Q: The target is a peptidyl-prolyl cis-trans isomerase from Pseudomonadota: MKTSTALALLLSTACALPLAAQAEVLPSGVNIDHLKVGTGAQPTADSTVKVHYRGTLADGKEFDSSYKRGEPISFPLKGVIPCWTEGVQKMKVGGKAKLVCPPATAYGSRGAGGVIPPDATLTFEIELLDVTAR

The starting nanobody, numbered sequentially along its chain, is: QVQLQESGGGLVEAGGSLRLSCLGSGLLSDFNLVGWFRQAPGKEREFVASIFWSSGSTNYADSVKGRFTISRDNAKNTVYLQMSSLKPEDTAVYYCAGGYLYRFDVWGQGTQVTVSS

The predicted pose of the binder on its target:
Amino acid sequence: MKTSTALALLLSTACALPLAAQAEVLPSGVNIDHLKVGTGAQPTADSTVKVHYRGTLADGKEFDSSYKRGEPISFPLKGVIPCWTEGVQKMKVGGKAKLVCPPATAYGSRGAGGVIPPDATLTFEIELLDVTAR
Amino acid sequence: QVQLQESGGGLVEAGGSLRLSCLGSGLLSDFNLVGWFRQAPGKEREFVASIFWSSGSTNYADSVKGRFTISRDNAKNTVYLQMSSLKPEDTAVYYCAGGYLYRFDVWGQGTQVTVSS
């Protein structure tokens, strides 16, 4: 009697696990989605960072963009909103991240000068281009 | 630390014009954003206008759009607020402020603007 053992071709369904975007929630409630992980310097709270960025409101309306201004811009991390101070320190030069900023980490109930309404949750897409120490 | 000083306030008739100036003790270019704010008696301080120093990009409160113009002069280390078509509702103390990413940490002492009917 012939054993017809059809060796089923084991289709390895071991999909390469996708490198999922890393979502990180800080104790302050800032959400960080690393769209591209950088390989360069990592800033500290005392750093000045050079970035391109886009800011949007919860409804998706863009309130600011360095791309529209046509040039990168530099910020001391001590001089910006806590969302950026905390979130950009998690990035490295060459990286891109999406930060979701609860109002308490941004502009709170006061908002910001005709640009940000009161109690706004903000989304920033940030490309970290350079870091300098103070 | 940069200190800011406003000037150019005064009394002006409704419909008139006035130009405010803001001078820094150090370079205003050390801020990337300079703005004007105002506070009327019994009201909260409110945003008027801002300018990104490097690009010259501006933003205005809806209440002043089309009537006020913010500008800067690198050579004079000065930011201006040109006010036109002034109304009694524009009466306030006007403050210059400097900072980053719409966070304004450095403030001038203010200059009074009074618009008479």

A: All structures and effects here are computed, and none is measured in an experiment.

Q: What does Y to Q at position 100, in the binder's CDR3, do?

A: Predicted binding is much weaker. Y100 lies against the target's F75, P76 and G79, while glutamine keeps only the last two. An aromatic ring probably suits F75 better than a flexible polar chain.

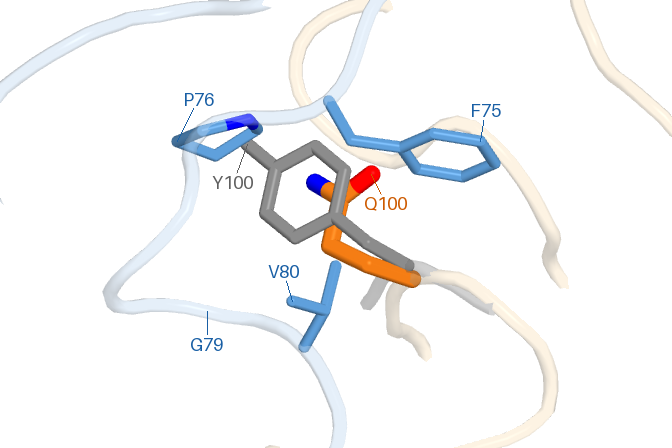
Y to Q at position 100 beside target F75, P76 and G79, with the old side chain gray, the new orange and the target blue. The close-ups each come from a single predicted structure, whose polar contacts are dashed; the description keeps to bonds found in a majority of the models.

Q: And F to A at position 52, in CDR2?

A: The design is far less likely to bind, by the model. F52 rests on the target's R69 and I73, and with alanine no reliable pose emerges. A methyl group presumably cannot cover the surface the ring does.

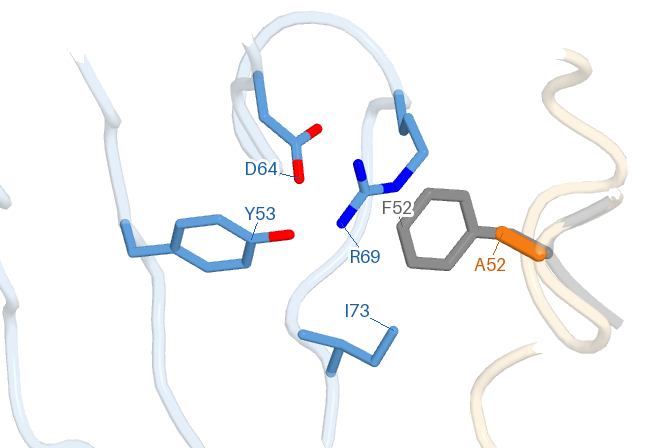
F to A at position 52, overlaid on the starting pose, with target R69 and I73.

Q: What about F to I at position 52, S to E at 57 and R to M at 103 together?

A: Predicted binding is again much weaker. Originally, F52 and S57 both touch target R69, and R103 hydrogen-bonds to the backbone of target V80. The variant has no dependable pose, and the blame cannot be assigned to one swap.

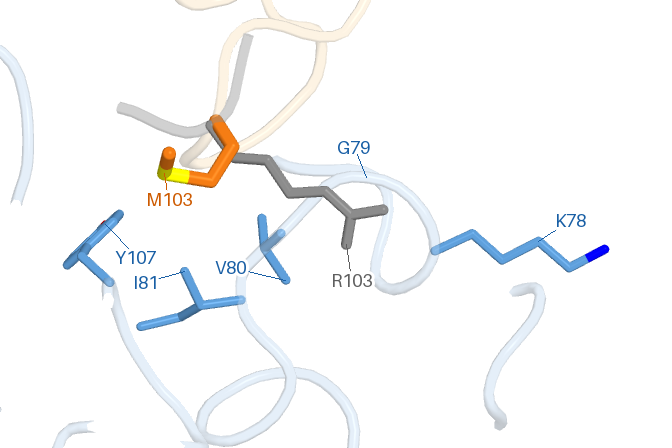
R to M at position 103, overlaid on the starting pose, with target G79, V80 and I81.

Q: How does S to G at position 54, in CDR2, fare?

A: Predicted binding is about the same, so the starting design remains the current lead. Glycine gives up serine's hydrogen bond to target E71. Elsewhere, binder N32 loses its bond to the target's S74 backbone, while binder Y102 gains contact with target A112. Neither bond appears essential here.

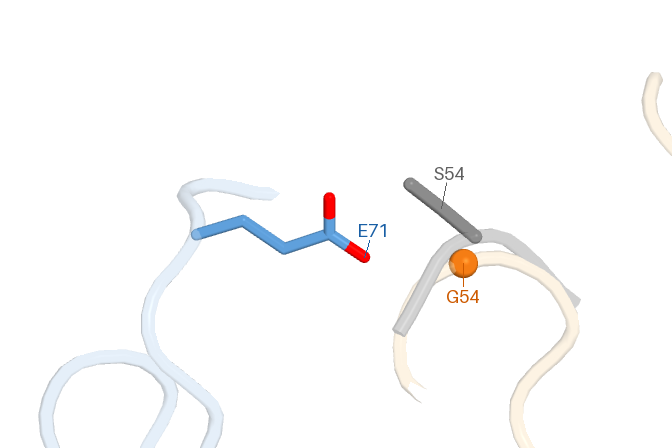
S to G at position 54, with target E71.

Q: What comes of L to D at position 33, in CDR1?

A: By the model, this design is more likely to bind, and it becomes the current lead. Neither residue touches the target consistently, so contacts do not explain the gain. An effect on the loop's shape is one possibility.

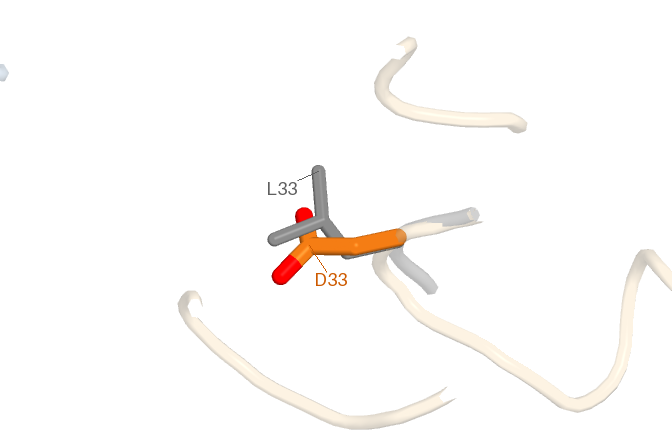
L to D at position 33, with no target residue near enough to draw.

Q: Suppose a step combines F to Y at position 52, S to K at 57 and Y to W at 100?

A: Predicted binding is far weaker. Y52 adds a hydrogen bond to target R69, K57 finds no steady partner, and W100 keeps tyrosine's contacts. Binder L101 gains target I81 but loses I73, binder S55 leaves target R69, and N32 loses its backbone bond. The new hydrogen bond does not rescue the combination, and no single culprit stands out.

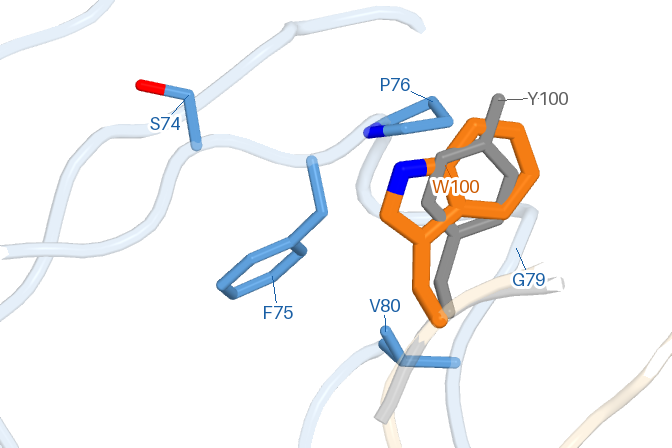
Y to W at position 100, with target F75, P76 and G79.

Q: What about D to N at position 105, in CDR3?

A: Predicted binding is stronger, and this swap joins D33 in the current lead. Aspartate only grazes target G79, whereas asparagine hydrogen-bonds to its backbone. The likely advantage is that a neutral amide can donate a bond to a carbonyl oxygen, which a carboxylate cannot.

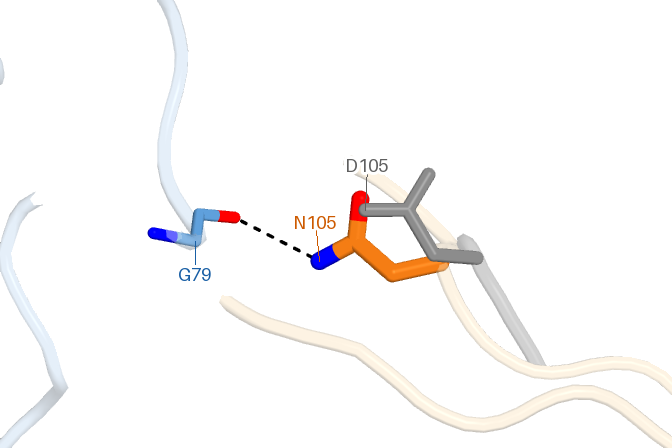
D to N at position 105, with target G79.

Q: And L to H at position 101, in CDR3?

A: The model finds binding about equally likely, so the swap is not kept. Leucine sits in a largely aromatic pocket among target Y53, I73, F75, V80 and W84, with its backbone bonded to target Y107. Histidine loses F75 and V80, but reaches F124 and adds hydrogen bonds to Y53 and Y107. Polar gains seem to balance hydrophobic losses.

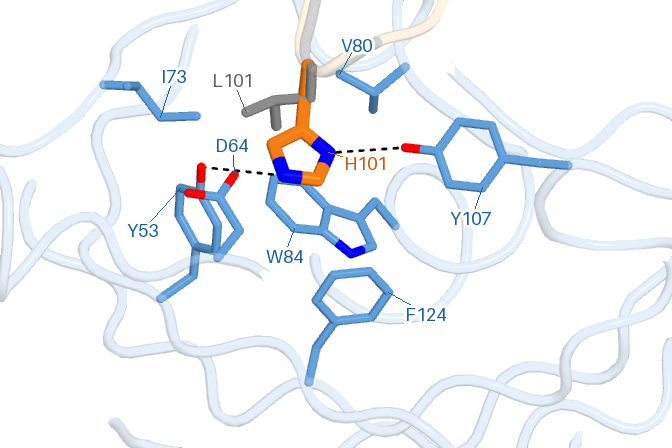
L to H at position 101, with target Y53, W84, Y107 and F124.

Q: What happens with S to G at position 55, Y to W at 100 and L to H at 101?

A: The design is more likely to bind, by the model, and all three swaps enter the current lead. H101 now hydrogen-bonds to target D64 as well as Y53 and Y107, and W100 covers target F75, P76 and G79. G55 largely lets go of target R69, while binder S54 settles against target E71. Since histidine alone makes little difference, the swaps may cooperate, but none can take sole credit.

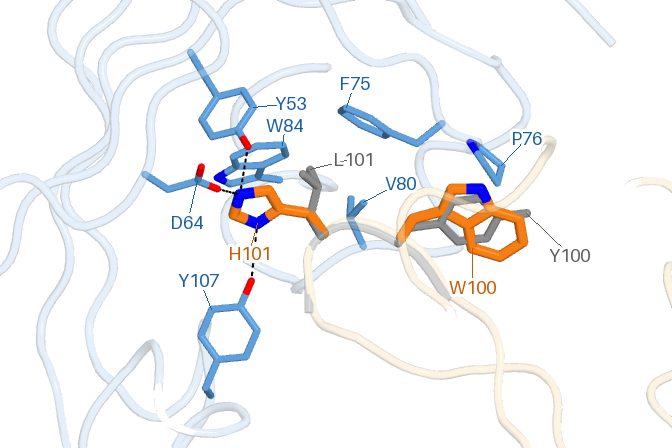
L to H at position 101 and Y to W at 100, with target Y53, D64, F75, P76 and Y107.

Q: How about H to F at position 101, Y to I at 102 and R to Y at 103?

A: Predicted binding is much weaker. In the current lead, H101 and Y102 both hydrogen-bond to target D64, and R103 to the target's V80 backbone. The variant cannot be placed with confidence. Phenylalanine and isoleucine lack polar side-chain groups to offer D64, which may contribute, though the swaps are not separated.

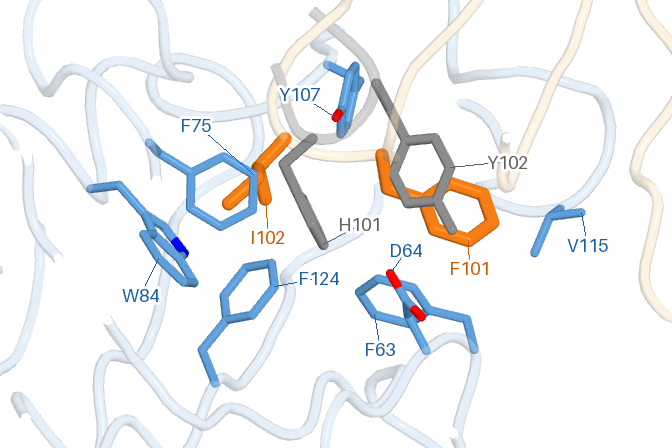
H to F at position 101 and Y to I at 102, with target D64, W84, Y107 and V115.

Q: What does W to V at position 100 do?

A: Binding becomes far less likely, by the model. Tryptophan spans target F75, P76 and G79, but valine yields no reliable pose. Taken with the glutamine result, this suggests the patch needs a broad ring, and that being hydrophobic is not enough.

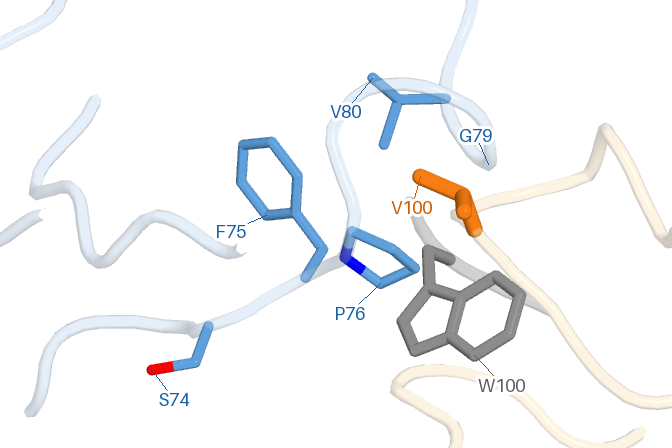
W to V at position 100, overlaid on the current lead's pose, with target F75, P76 and G79.

Q: And S to Y at position 54?

A: Predicted binding is weaker. Serine here hydrogen-bonds to target R69 and E71, while tyrosine only brushes E71. Binder H101 also gains target I73 but loses its bond to D64. Because glycine is tolerated in an earlier step, bulk is a likelier problem than the lost serine bonds alone.

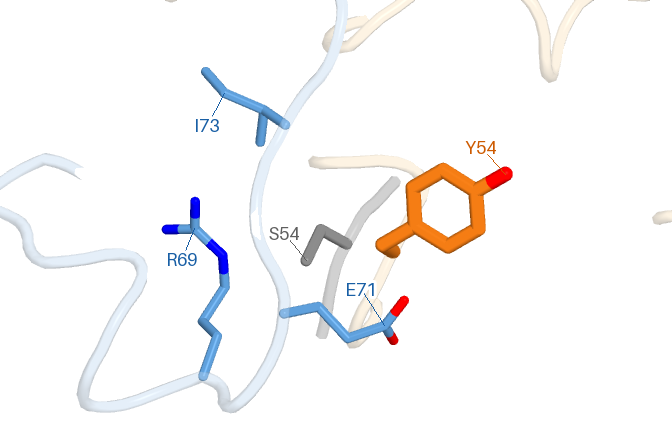
S to Y at position 54, with target R69 and E71.

Q: What about N to V at position 59, in CDR2?

A: The model makes this design much less likely to bind. Asparagine only skims target G113 and V115. Valine makes firmer contact with V115, while binder S54 loses its packing against target E71. These small changes do not readily explain so large a drop.

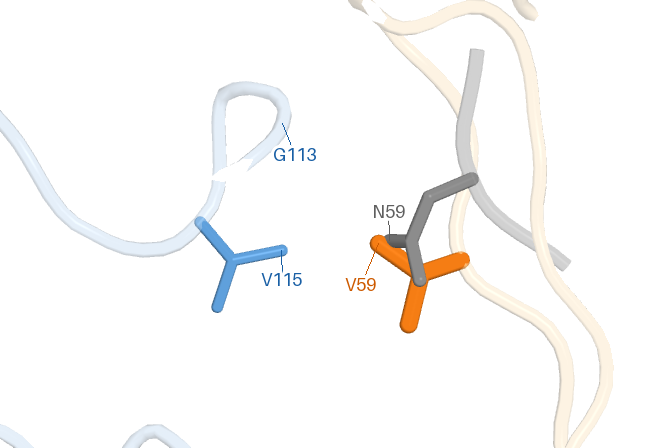
N to V at position 59, with target G113 and V115.

Q: And N to L at position 59?

A: Here too, predicted binding is far weaker. Leucine also meets target V115, but the pose shifts, and binder N32 and S54 lose their packing on target I73 and E71 respectively. Both results suggest that a hydrophobic contact here comes at the expense of fit elsewhere.

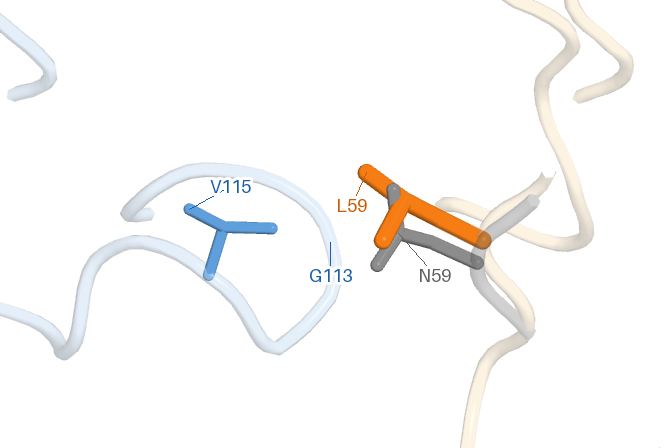
N to L at position 59, with target G113 and V115.

Q: How does F to E at position 52 fare?

A: It is far less likely to bind, by the model. Phenylalanine's contacts with target R69 and I73 give way to an uncertain pose. Glutamate could in principle pair with arginine, but this spot apparently needs a flat, nonpolar face.

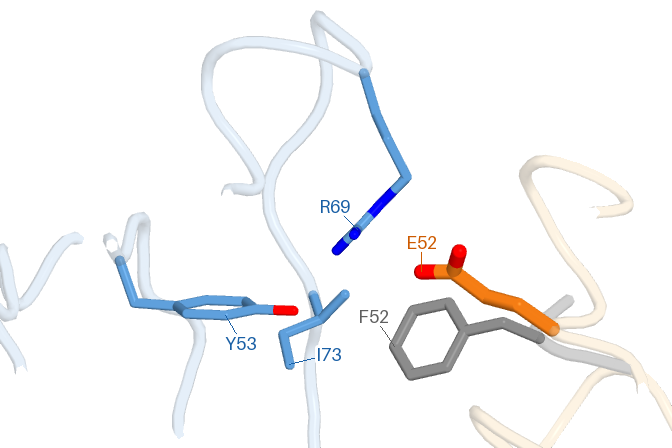
F to E at position 52, overlaid on the current lead's pose, with target R69 and I73.

Q: What about R to N at position 103?

A: Predicted binding is essentially unchanged, and the current lead keeps arginine. Asparagine still touches target V80 and I81, and its hydrogen bond goes to the backbone of G79 instead of V80. The positive charge therefore looks dispensable when another donor is present.

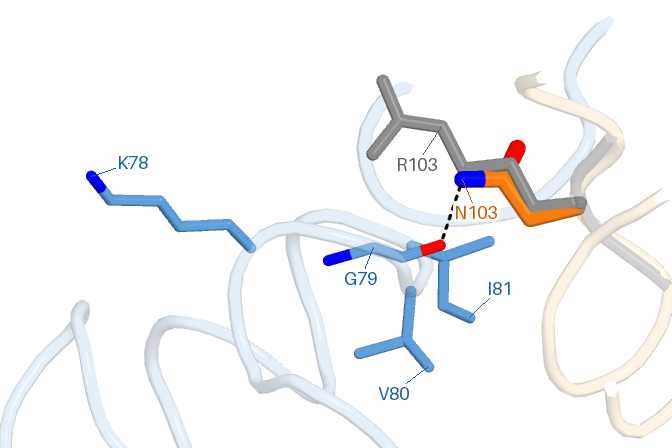
R to N at position 103, with target G79, V80 and I81.

Q: And Y to F at position 102?

A: Predicted binding is weaker. The ring still lies against target D64, Y107 and V115, but the hydrogen bond to D64 is gone. Since only the hydroxyl is removed, that bond probably matters.

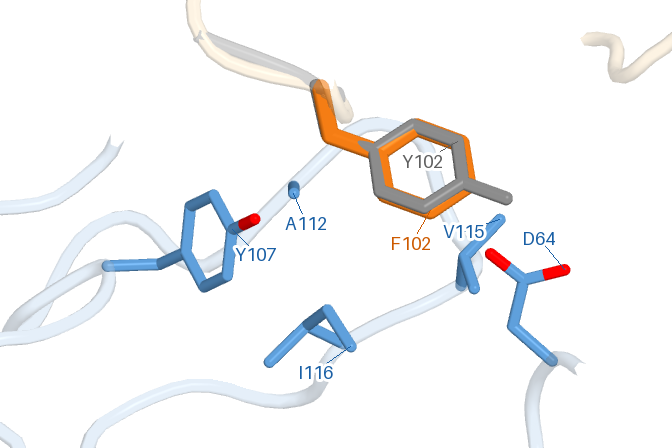
Y to F at position 102, with target D64, Y107 and V115.

Q: Which design comes out best overall?

A: The current lead, carrying D33, G55, W100, H101 and N105, has much stronger predicted binding than the start and a confidently modelled interface. Its sequence is: QVQLQESGGGLVEAGGSLRLSCLGSGLLSDFNDVGWFRQAPGKEREFVASIFWSGGSTNYADSVKGRFTISRDNAKNTVYLQMSSLKPEDTAVYYCAGGWHYRFNVWGQGTQVTVSS

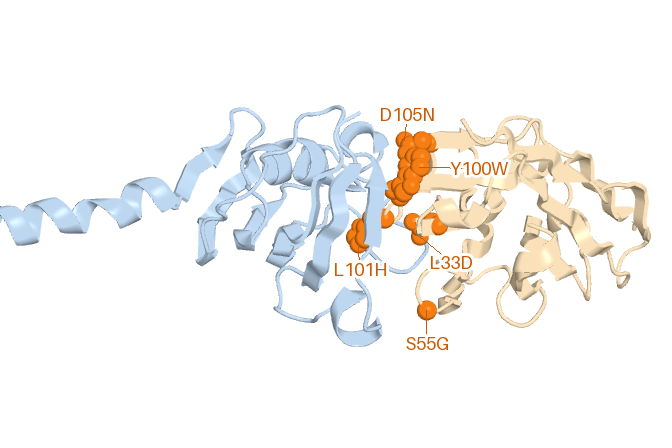
The final complex, with the target pale blue, the binder pale orange and the changed side chains as orange spheres.

Q: What does this target want from a binder?

A: The predictions favor aromatic rings at two binder positions: phenylalanine at 52 against target R69 and I73, and tryptophan or tyrosine at 100 over target F75 and P76. The pocket around target Y53 and W84 accepts leucine or histidine at 101, with histidine in the best combination. Position 102 does best as tyrosine, whose hydroxyl reaches target D64.

Along the target's G79 and V80 backbone, the model favors hydrogen-bond donors: arginine or asparagine at 103, and asparagine at 105. Aspartate at 33 helps for reasons the contacts do not reveal. The changes to avoid are small or acidic residues at 52, non-aromatic ones at 100, bulk at 54, and valine or leucine at 59.